The target is ribokinase from Thermophagus xiamenensis.

Target sequence: MLSKSNFEGYDILHVEGYLVQNHELLETILKLAKAAGLRVSLDLASYNVVEDNLDFLHDMVRNYVDIVFANEEEAKAFTGKEPEEALNDIAAITDIAIVKVGSKGSMVKQGETTTFVSPIKARSVDTTGAGDLYASGFLYGLANGLDFEKAGYIGSLLSGTVIEVVGAKFGEDKWQEILKKVKTL

Starting binder sequence: MKLKFPFKIEKGEDFYIIREKFNGSIRILFFMSSENTSEEAIERYRKVLELFAKDIERFIEED

Backbone model:
């Protein structure tokens, strides 16, 4: 049984969007996290899941979600609009909105400020968990004081880099390459 | 540098929780759908997060 104590001691809750299919569970998780003082992040699920749960998802995001991640199709399902306008609508009801636009990178909006994050060269993105890996990299960067461009680079790297070699860590050369790119922006 | 971010997977009725302890400024809870995520996939995700958490700390410290 989940309670507020399960969330205490943490700074951020990240929720996979497929959980929206369980309305009672999602609302419980979001309420407990907010009551415990966490920032709440939600990655939107597929187009069909967003569409099938649209009114509920709108309510949850407006009331409990601080950070939303979406790809183009999910953002369109959520707002009915193309990526730039969708970003504006989502950012109007959250603290930070992120819309991933594939090979063009991503757009991050907070308040009136939009940051365009360039794509990085990476191997193919594994569809299994790739969106949540992007969010994880972004959230770690953000929470540790990195700007949106650096956080987005980290998210892109995590989602696009070799998941099949989990037993191998990021090479020092690869990591230094990322740091070099971030420092030259 | 000692690994500071052990991640644990907890299984609930309709979800997985990945708990992260972070020596630093953030601690993130991840809730994942058990219906849309296999046990193998969630374990792979945990391992990637552990490797990344160590590398992000280096990144922050070097700035």
């Amino acid at each position: 049984m989940l309670s507020k104590s399960n969330f205490e001691g943490y700074d951020i809750l990240h929720v996979e969007g497929y959980l929206v299919q369980n309305h009672e569970l999602l609302e419980t998780i979001l309420k407990l996290a907010k009551a415990a003082g966490l920032r709440v992040s939600l990655d939107l699920a597929s187009y069909n899941v967003v569409e099938d749960n649209l009114d509920f998802l709108h309510d949850m995001v407006r009331n409990y979600v601080d950070i939303v991640f979406a790809n183009e199709e999910e953002a369109k399902a959520f707002t009915g609009k193309e990526p730039e306008e969708a970003l504006n609508d989502i950012a109007a009801i959250t603290d930070i909105a992120i819309v991933k636009v594939g090979s063009k990178g991503s757009m991050v909006k907070q308040g009136e400020t939009t940051t365009f994050v360039s794509p990085i060269k990476a191997r193919s993105v594994d569809t299994t968990g790739a969106g949540d890996l992007y969010a994880s990299g972004f959230l770690y960067g953000l929470a540790n004081g990195l700007d949106f461009e650096k956080a987005g680079y980290i998210g892109s790297l995590l989602s696009g880099t070799v998941i099949e070699v989990v037993g191998a860590k990021f090479g020092e050369d690869k990591w230094q390459e990322i740091l070099k790119k971030v420092k030259t922006l | 540098m000692k690994l500071k971010f052990p991640f644990k997977i907890e299984k609930g009725e309709d979800f997985y929780i990945i708990r992260e302890k972070f020596n630093g400024s953030i601690r993130i809870l991840f809730f994942m759908s058990s219906e849309n995520t296999s046990e193998e996939a969630i374990e792979r995700y945990r391992k990637v997060l552990e490797l990344f958490a160590k590398d992000i700390e280096r990144f922050i410290e070097e700035d």

All structures and outcomes below are computational predictions, not measurements.

The F22L+L29E+F31L mutations are predicted to compromise affinity, so the starting binder remains the template on which variants are built. In it, L29 and F31 rest against target F7 and L13. The variant cannot be placed reliably, but a charge at 29 and a smaller side chain at 31 plausibly suit this nonpolar patch poorly.

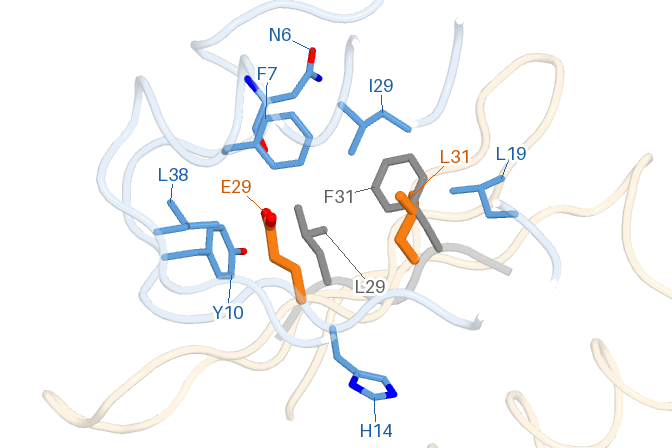
F31L and L29E near target F7, Y10 and I29, with old side chains gray, new ones orange and target residues blue. Throughout, dashed lines are the polar contacts of just the one model drawn; a bond that most other predictions lack is treated as absent in the text.

Bearing R27H+S33R, the binder is expected to bind less strongly. Template R27 and S33 lie toward opposite ends of a strand that pairs with the target backbone, R27 beside target Y10 and S33 beside Y18 and L19. No dependable complex emerges, so the cause stays uncertain.

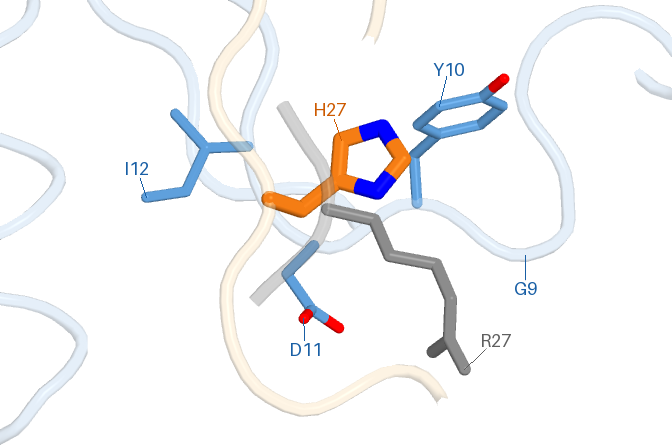
R27H, laid onto the template's pose, near target Y10 and D11.

There is reason to expect that L51F+F59Y makes binding neither stronger nor weaker. On the binder's helix, F51 reaches target W175, while in the following loop Y59 trades target I154 and V182 for L179 and K183. Gains and losses may cancel, and the template stays.

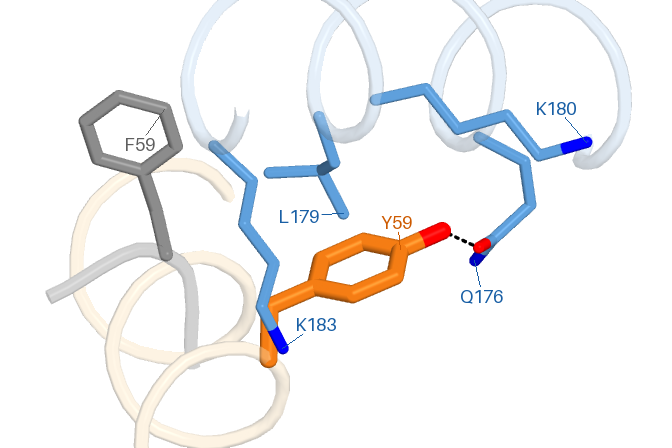
F59Y near target L179 and K183, with the old binder laid onto the new pose.

With I26T+N36I+T37Y, the target is predicted to be held far more tightly, and this variant becomes the template. T26 keeps target A143 and exchanges Y140 for the polar D11. In the loop after the pairing strand, I36 adds target T128 to its Y18 contact. Y37 lies against target E16, which threonine only grazed, and hydrogen-bonds to D132. Larger loop residues may fill this region better, though no mutation can be credited alone.

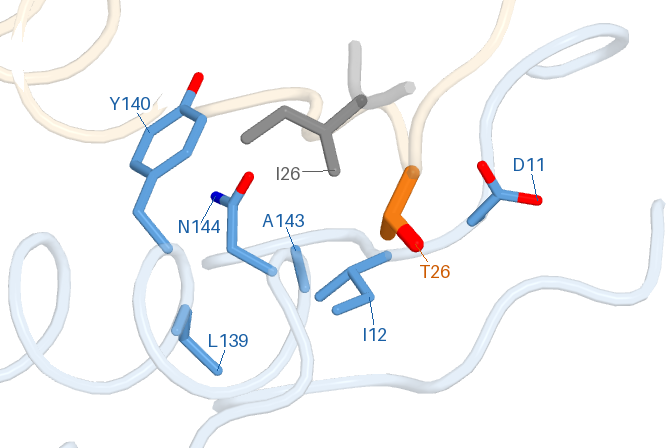
I26T near target D11, Y140 and A143.

The binder next receives L51A+F52N, and the computed outcome is a decline. A51 only brushes the target. F52 sits among target G137, Y140, I154 and L158, whereas N52 retains just L158, suggesting that a short amide covers this largely hydrophobic surface poorly.

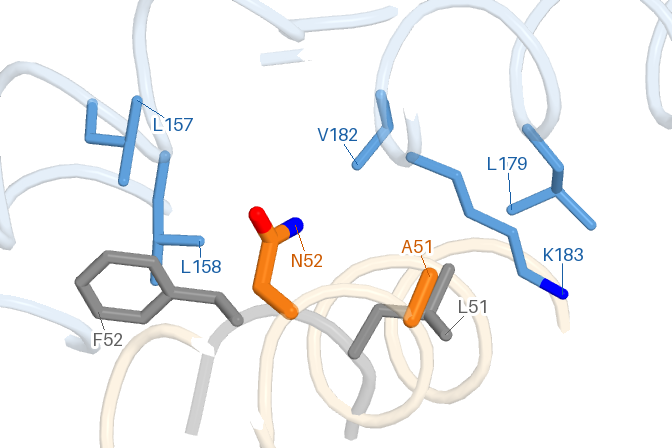
F52N and L51A near target L158 and L179, with the old binder laid onto the new pose.

The R19Q+L51V+A53E variant shows greatly reduced predicted binding. Q19 replaces arginine's hydrogen bond to the target N6 backbone with one to Y10, V51 meets target L179, and E53 makes no lasting contact. Binder I28 and F52 lose target Y140 and G137, respectively, but these shifts hardly explain so large a drop.

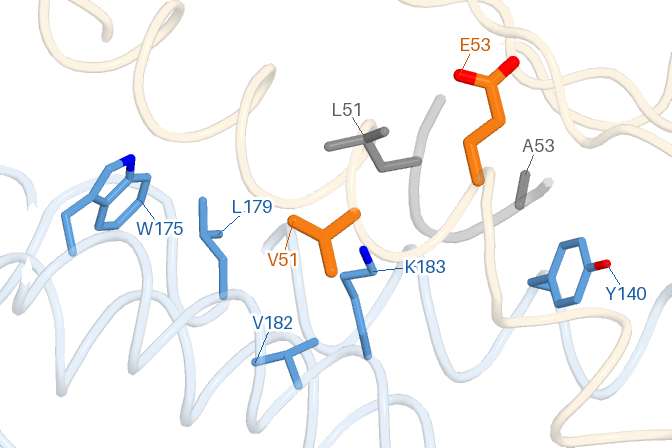
L51V and A53E near target Y140, W175 and L179.

The I17K+S33A mutations compromise modelled affinity. Position 17 stays peripheral, and A33 preserves serine's contacts with target E16, Y18 and L19. Binder R19 loses its bond to target N6, but the mutated sites offer no clear explanation.

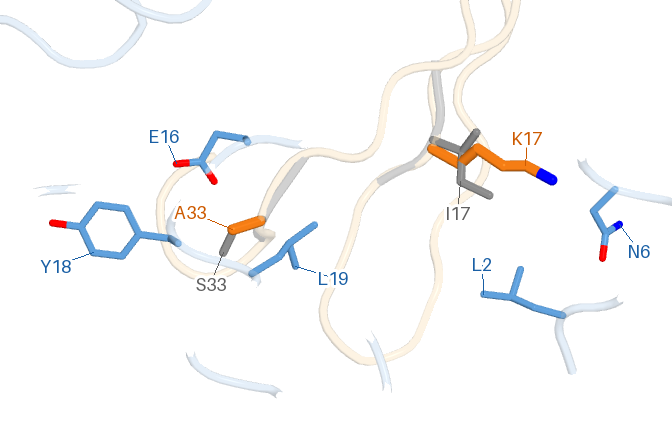
S33A and I17K near target N6, E16 and Y18.

Bearing I17L+L29V+Y45F, the binder is predicted to bind less strongly. L17 makes no steady contact. V29 still meets target F7, Y10 and L13, though its shorter side chain may fit less snugly. F45 stays against target D132 and L133 but loses tyrosine's hydrogen bonds to S136 and the D132 backbone. This variant cannot show which change matters.

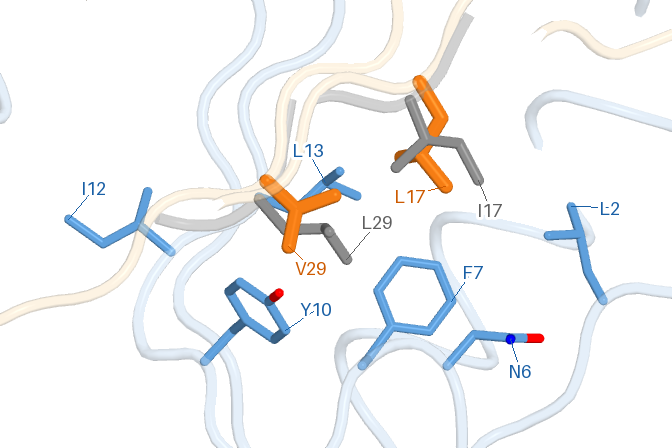
L29V and I17L near target F7, Y10 and L13.

There is reason to expect that M32F+R58L+F59L makes binding weaker. F32 keeps target E16 and D132, L58 gives up a glancing contact with target K183, and L59 moves from target L185 to V182 and K183. Hydrogen bonds from binder R27 and E35 to target G9 and Q21 also disappear, which may contribute.

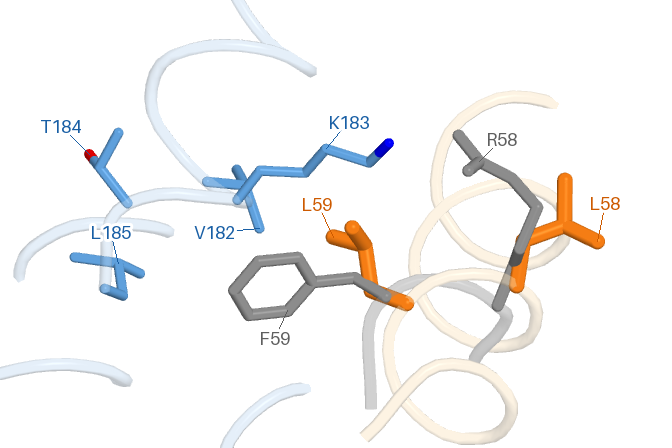
F59L and R58L near target V182, K183 and L185.

Should L29T+A53D+R58G be adopted, the target is expected to be held more weakly. Neither D53 nor G58 engages it. T29 maintains the strand pairing but brings a hydroxyl beside target F7, Y10 and L13, where leucine's wholly nonpolar side chain probably fits better.

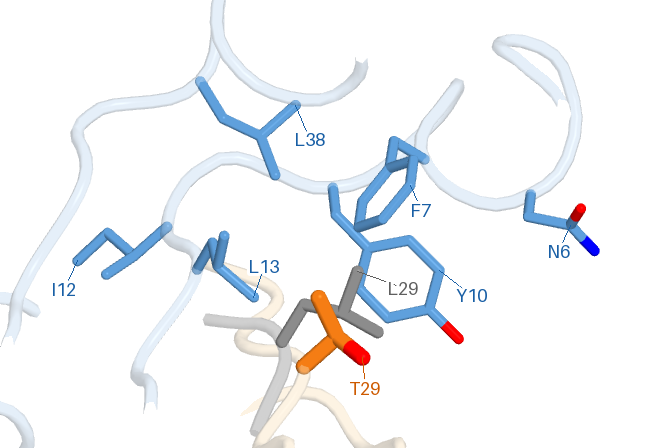
L29T near target F7, Y10 and L13.

The binder is changed by R27I+F30Q+F59E, and predicted binding declines. I27 keeps the backbone pairing but loses arginine's hydrogen bond to target G9. Q30 exchanges contact with target Y140 for a hydrogen bond to S136, and E59 forms a salt bridge with target K183. These polar gains may not repay the cost of shedding water and losing aromatic packing.

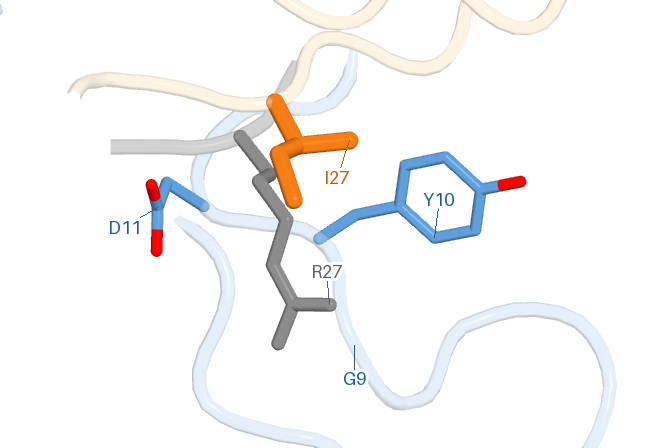
R27I near target G9, Y10 and D11.

The R27Q+S33Q variant shows sharply reduced computed binding. It has no trustworthy placement, like the earlier variant at these positions. Losing arginine beside target G9 and Y10, crowding target Y18 and L19 with a longer residue at 33, or both could be responsible.

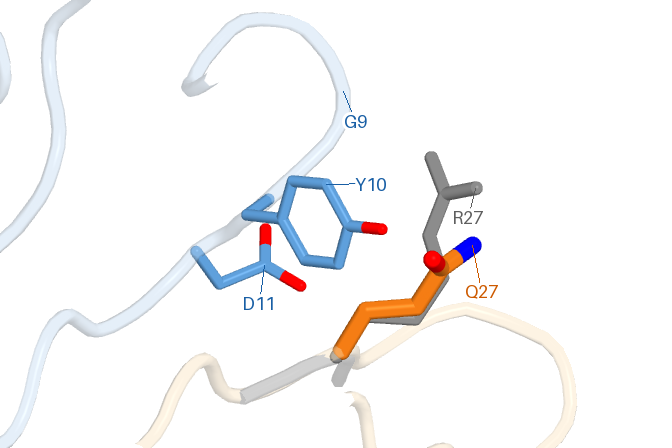
R27Q near target G9, Y10 and D11.

The F7G+I28L+Y45F mutations boost predicted affinity and are carried into the template. Binder positions 7 and 28 both release target Y140, while L28 keeps I12 and L139, and binder F22 now reaches L139 too. Removing bulk may let neighboring side chains settle. F45 again lies on target D132 and L133 without tyrosine's hydrogen bonds, so those bonds appear dispensable here.

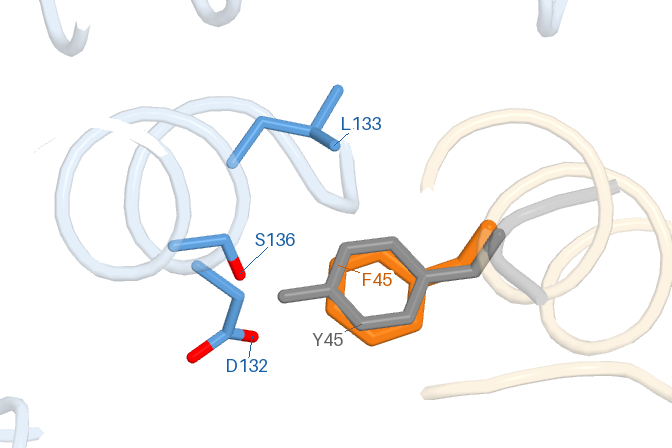
Y45F near target D132, L133 and S136.

Bearing L51Q+F52M, the binder is modelled to bind more strongly and becomes the template. Q51 retains target F170 and W175, adds G171 and E172, and hydrogen-bonds to the E172 backbone. M52 keeps target Y140 and W175 while exchanging I154 for S136 and L158. A polar tip at 51 and a flexible hydrophobic chain at 52 plausibly complement this surface together.

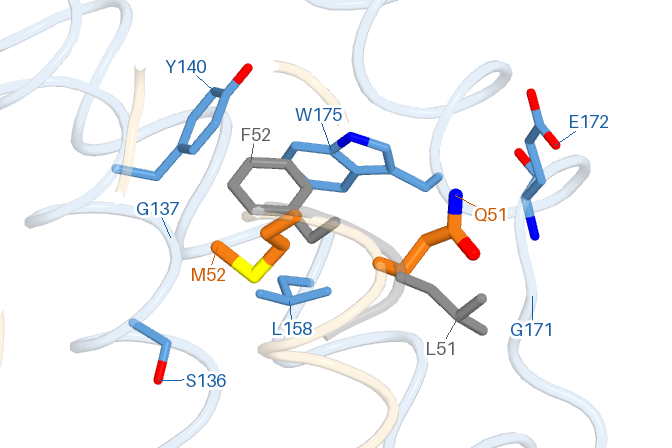
F52M and L51Q near target Y140, L158, E172 and W175.

There is reason to expect that V48I+F59V makes binding much weaker. I48 keeps target L133 but loses V165 and F170, so its added bulk may shift the helix. The small V59 holds target L179 and gains K183, yet no longer reaches L146 or V182.

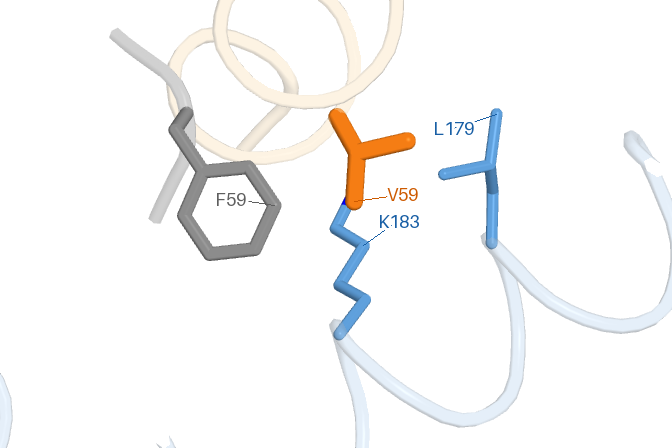
F59V near target L179 and K183, with the old binder laid onto the new pose.

Should S25H+L29Y+D55F be adopted, the target is predicted to be held far more weakly. H25, like serine, only skims target D11. Y29 keeps leucine's partners but may crowd them. F55 trades a hydrogen bond to target Y140 for packing around I154 and W175, while binder F22 loses target L139 and A143. The added hydrophobic contact apparently does not compensate.

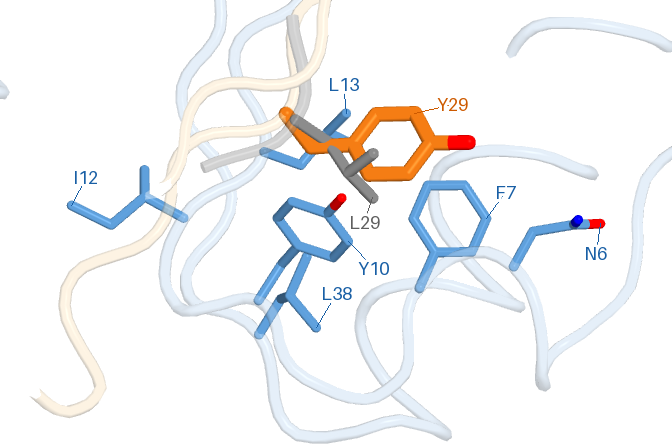
L29Y near target F7, Y10 and L13.

The binder receives V48I+M52N, and the computed outcome is a steep decline. I48 again loses target V165 and F170, this time gaining V162. N52 retains only target L158, surrendering S136, Y140 and W175. Both echo earlier losses of helix packing, although their effects cannot be separated.

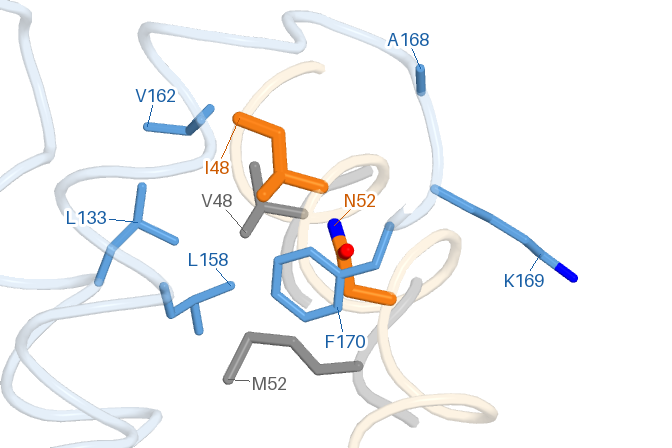
M52N and V48I near target L133, L158 and F170, with the old binder laid onto the new pose.

The best design overall carries F7G+I26T+I28L+N36I+T37Y+Y45F+L51Q+F52M and is predicted to bind far better than the starting binder.

Final sequence: MKLKFPGKIEKGEDFYIIREKFNGSTRLLFFMSSEIYSEEAIERFRKVLEQMAKDIERFIEED

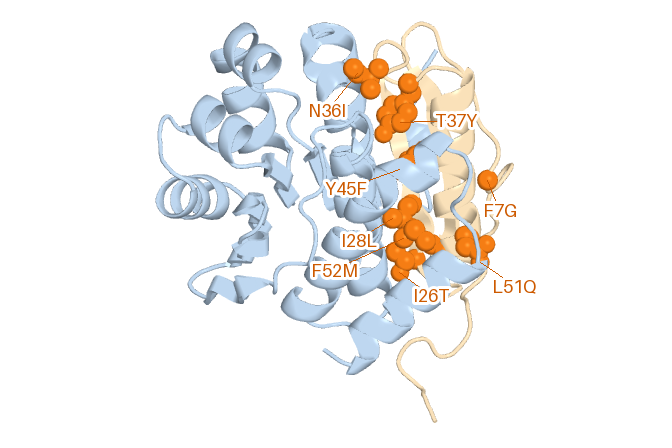
The whole final complex, with the target pale blue, the binder pale orange and side chains that differ from the start as orange spheres.

The predictions favor a binder whose strand at positions 27 to 33 pairs with the target backbone from D11 to E16. Along it, they favor arginine at 27 beside target G9 to D11, leucine at 29 and phenylalanine at 31 against target F7 and L13, and a small serine at 33. In the next loop, isoleucine at 36 covers target Y18 and T128, and tyrosine at 37 bonds to target D132.

On the helix, the favored side chains are an aromatic ring at 45 and a compact valine at 48 over target L133, glutamine at 51 reaching the target E172 backbone, and a long nonpolar residue at 52 between target Y140, L158 and W175. Beyond it, an aromatic residue at 59 suits the surface near target L179.

Variants with charged, polar, smaller or bulkier replacements for L29 fare worse, as do those with R27 replaced, long residues at 33, isoleucine at 48 or asparagine at 52. Because every variant combines mutations, each of these preferences remains an inference.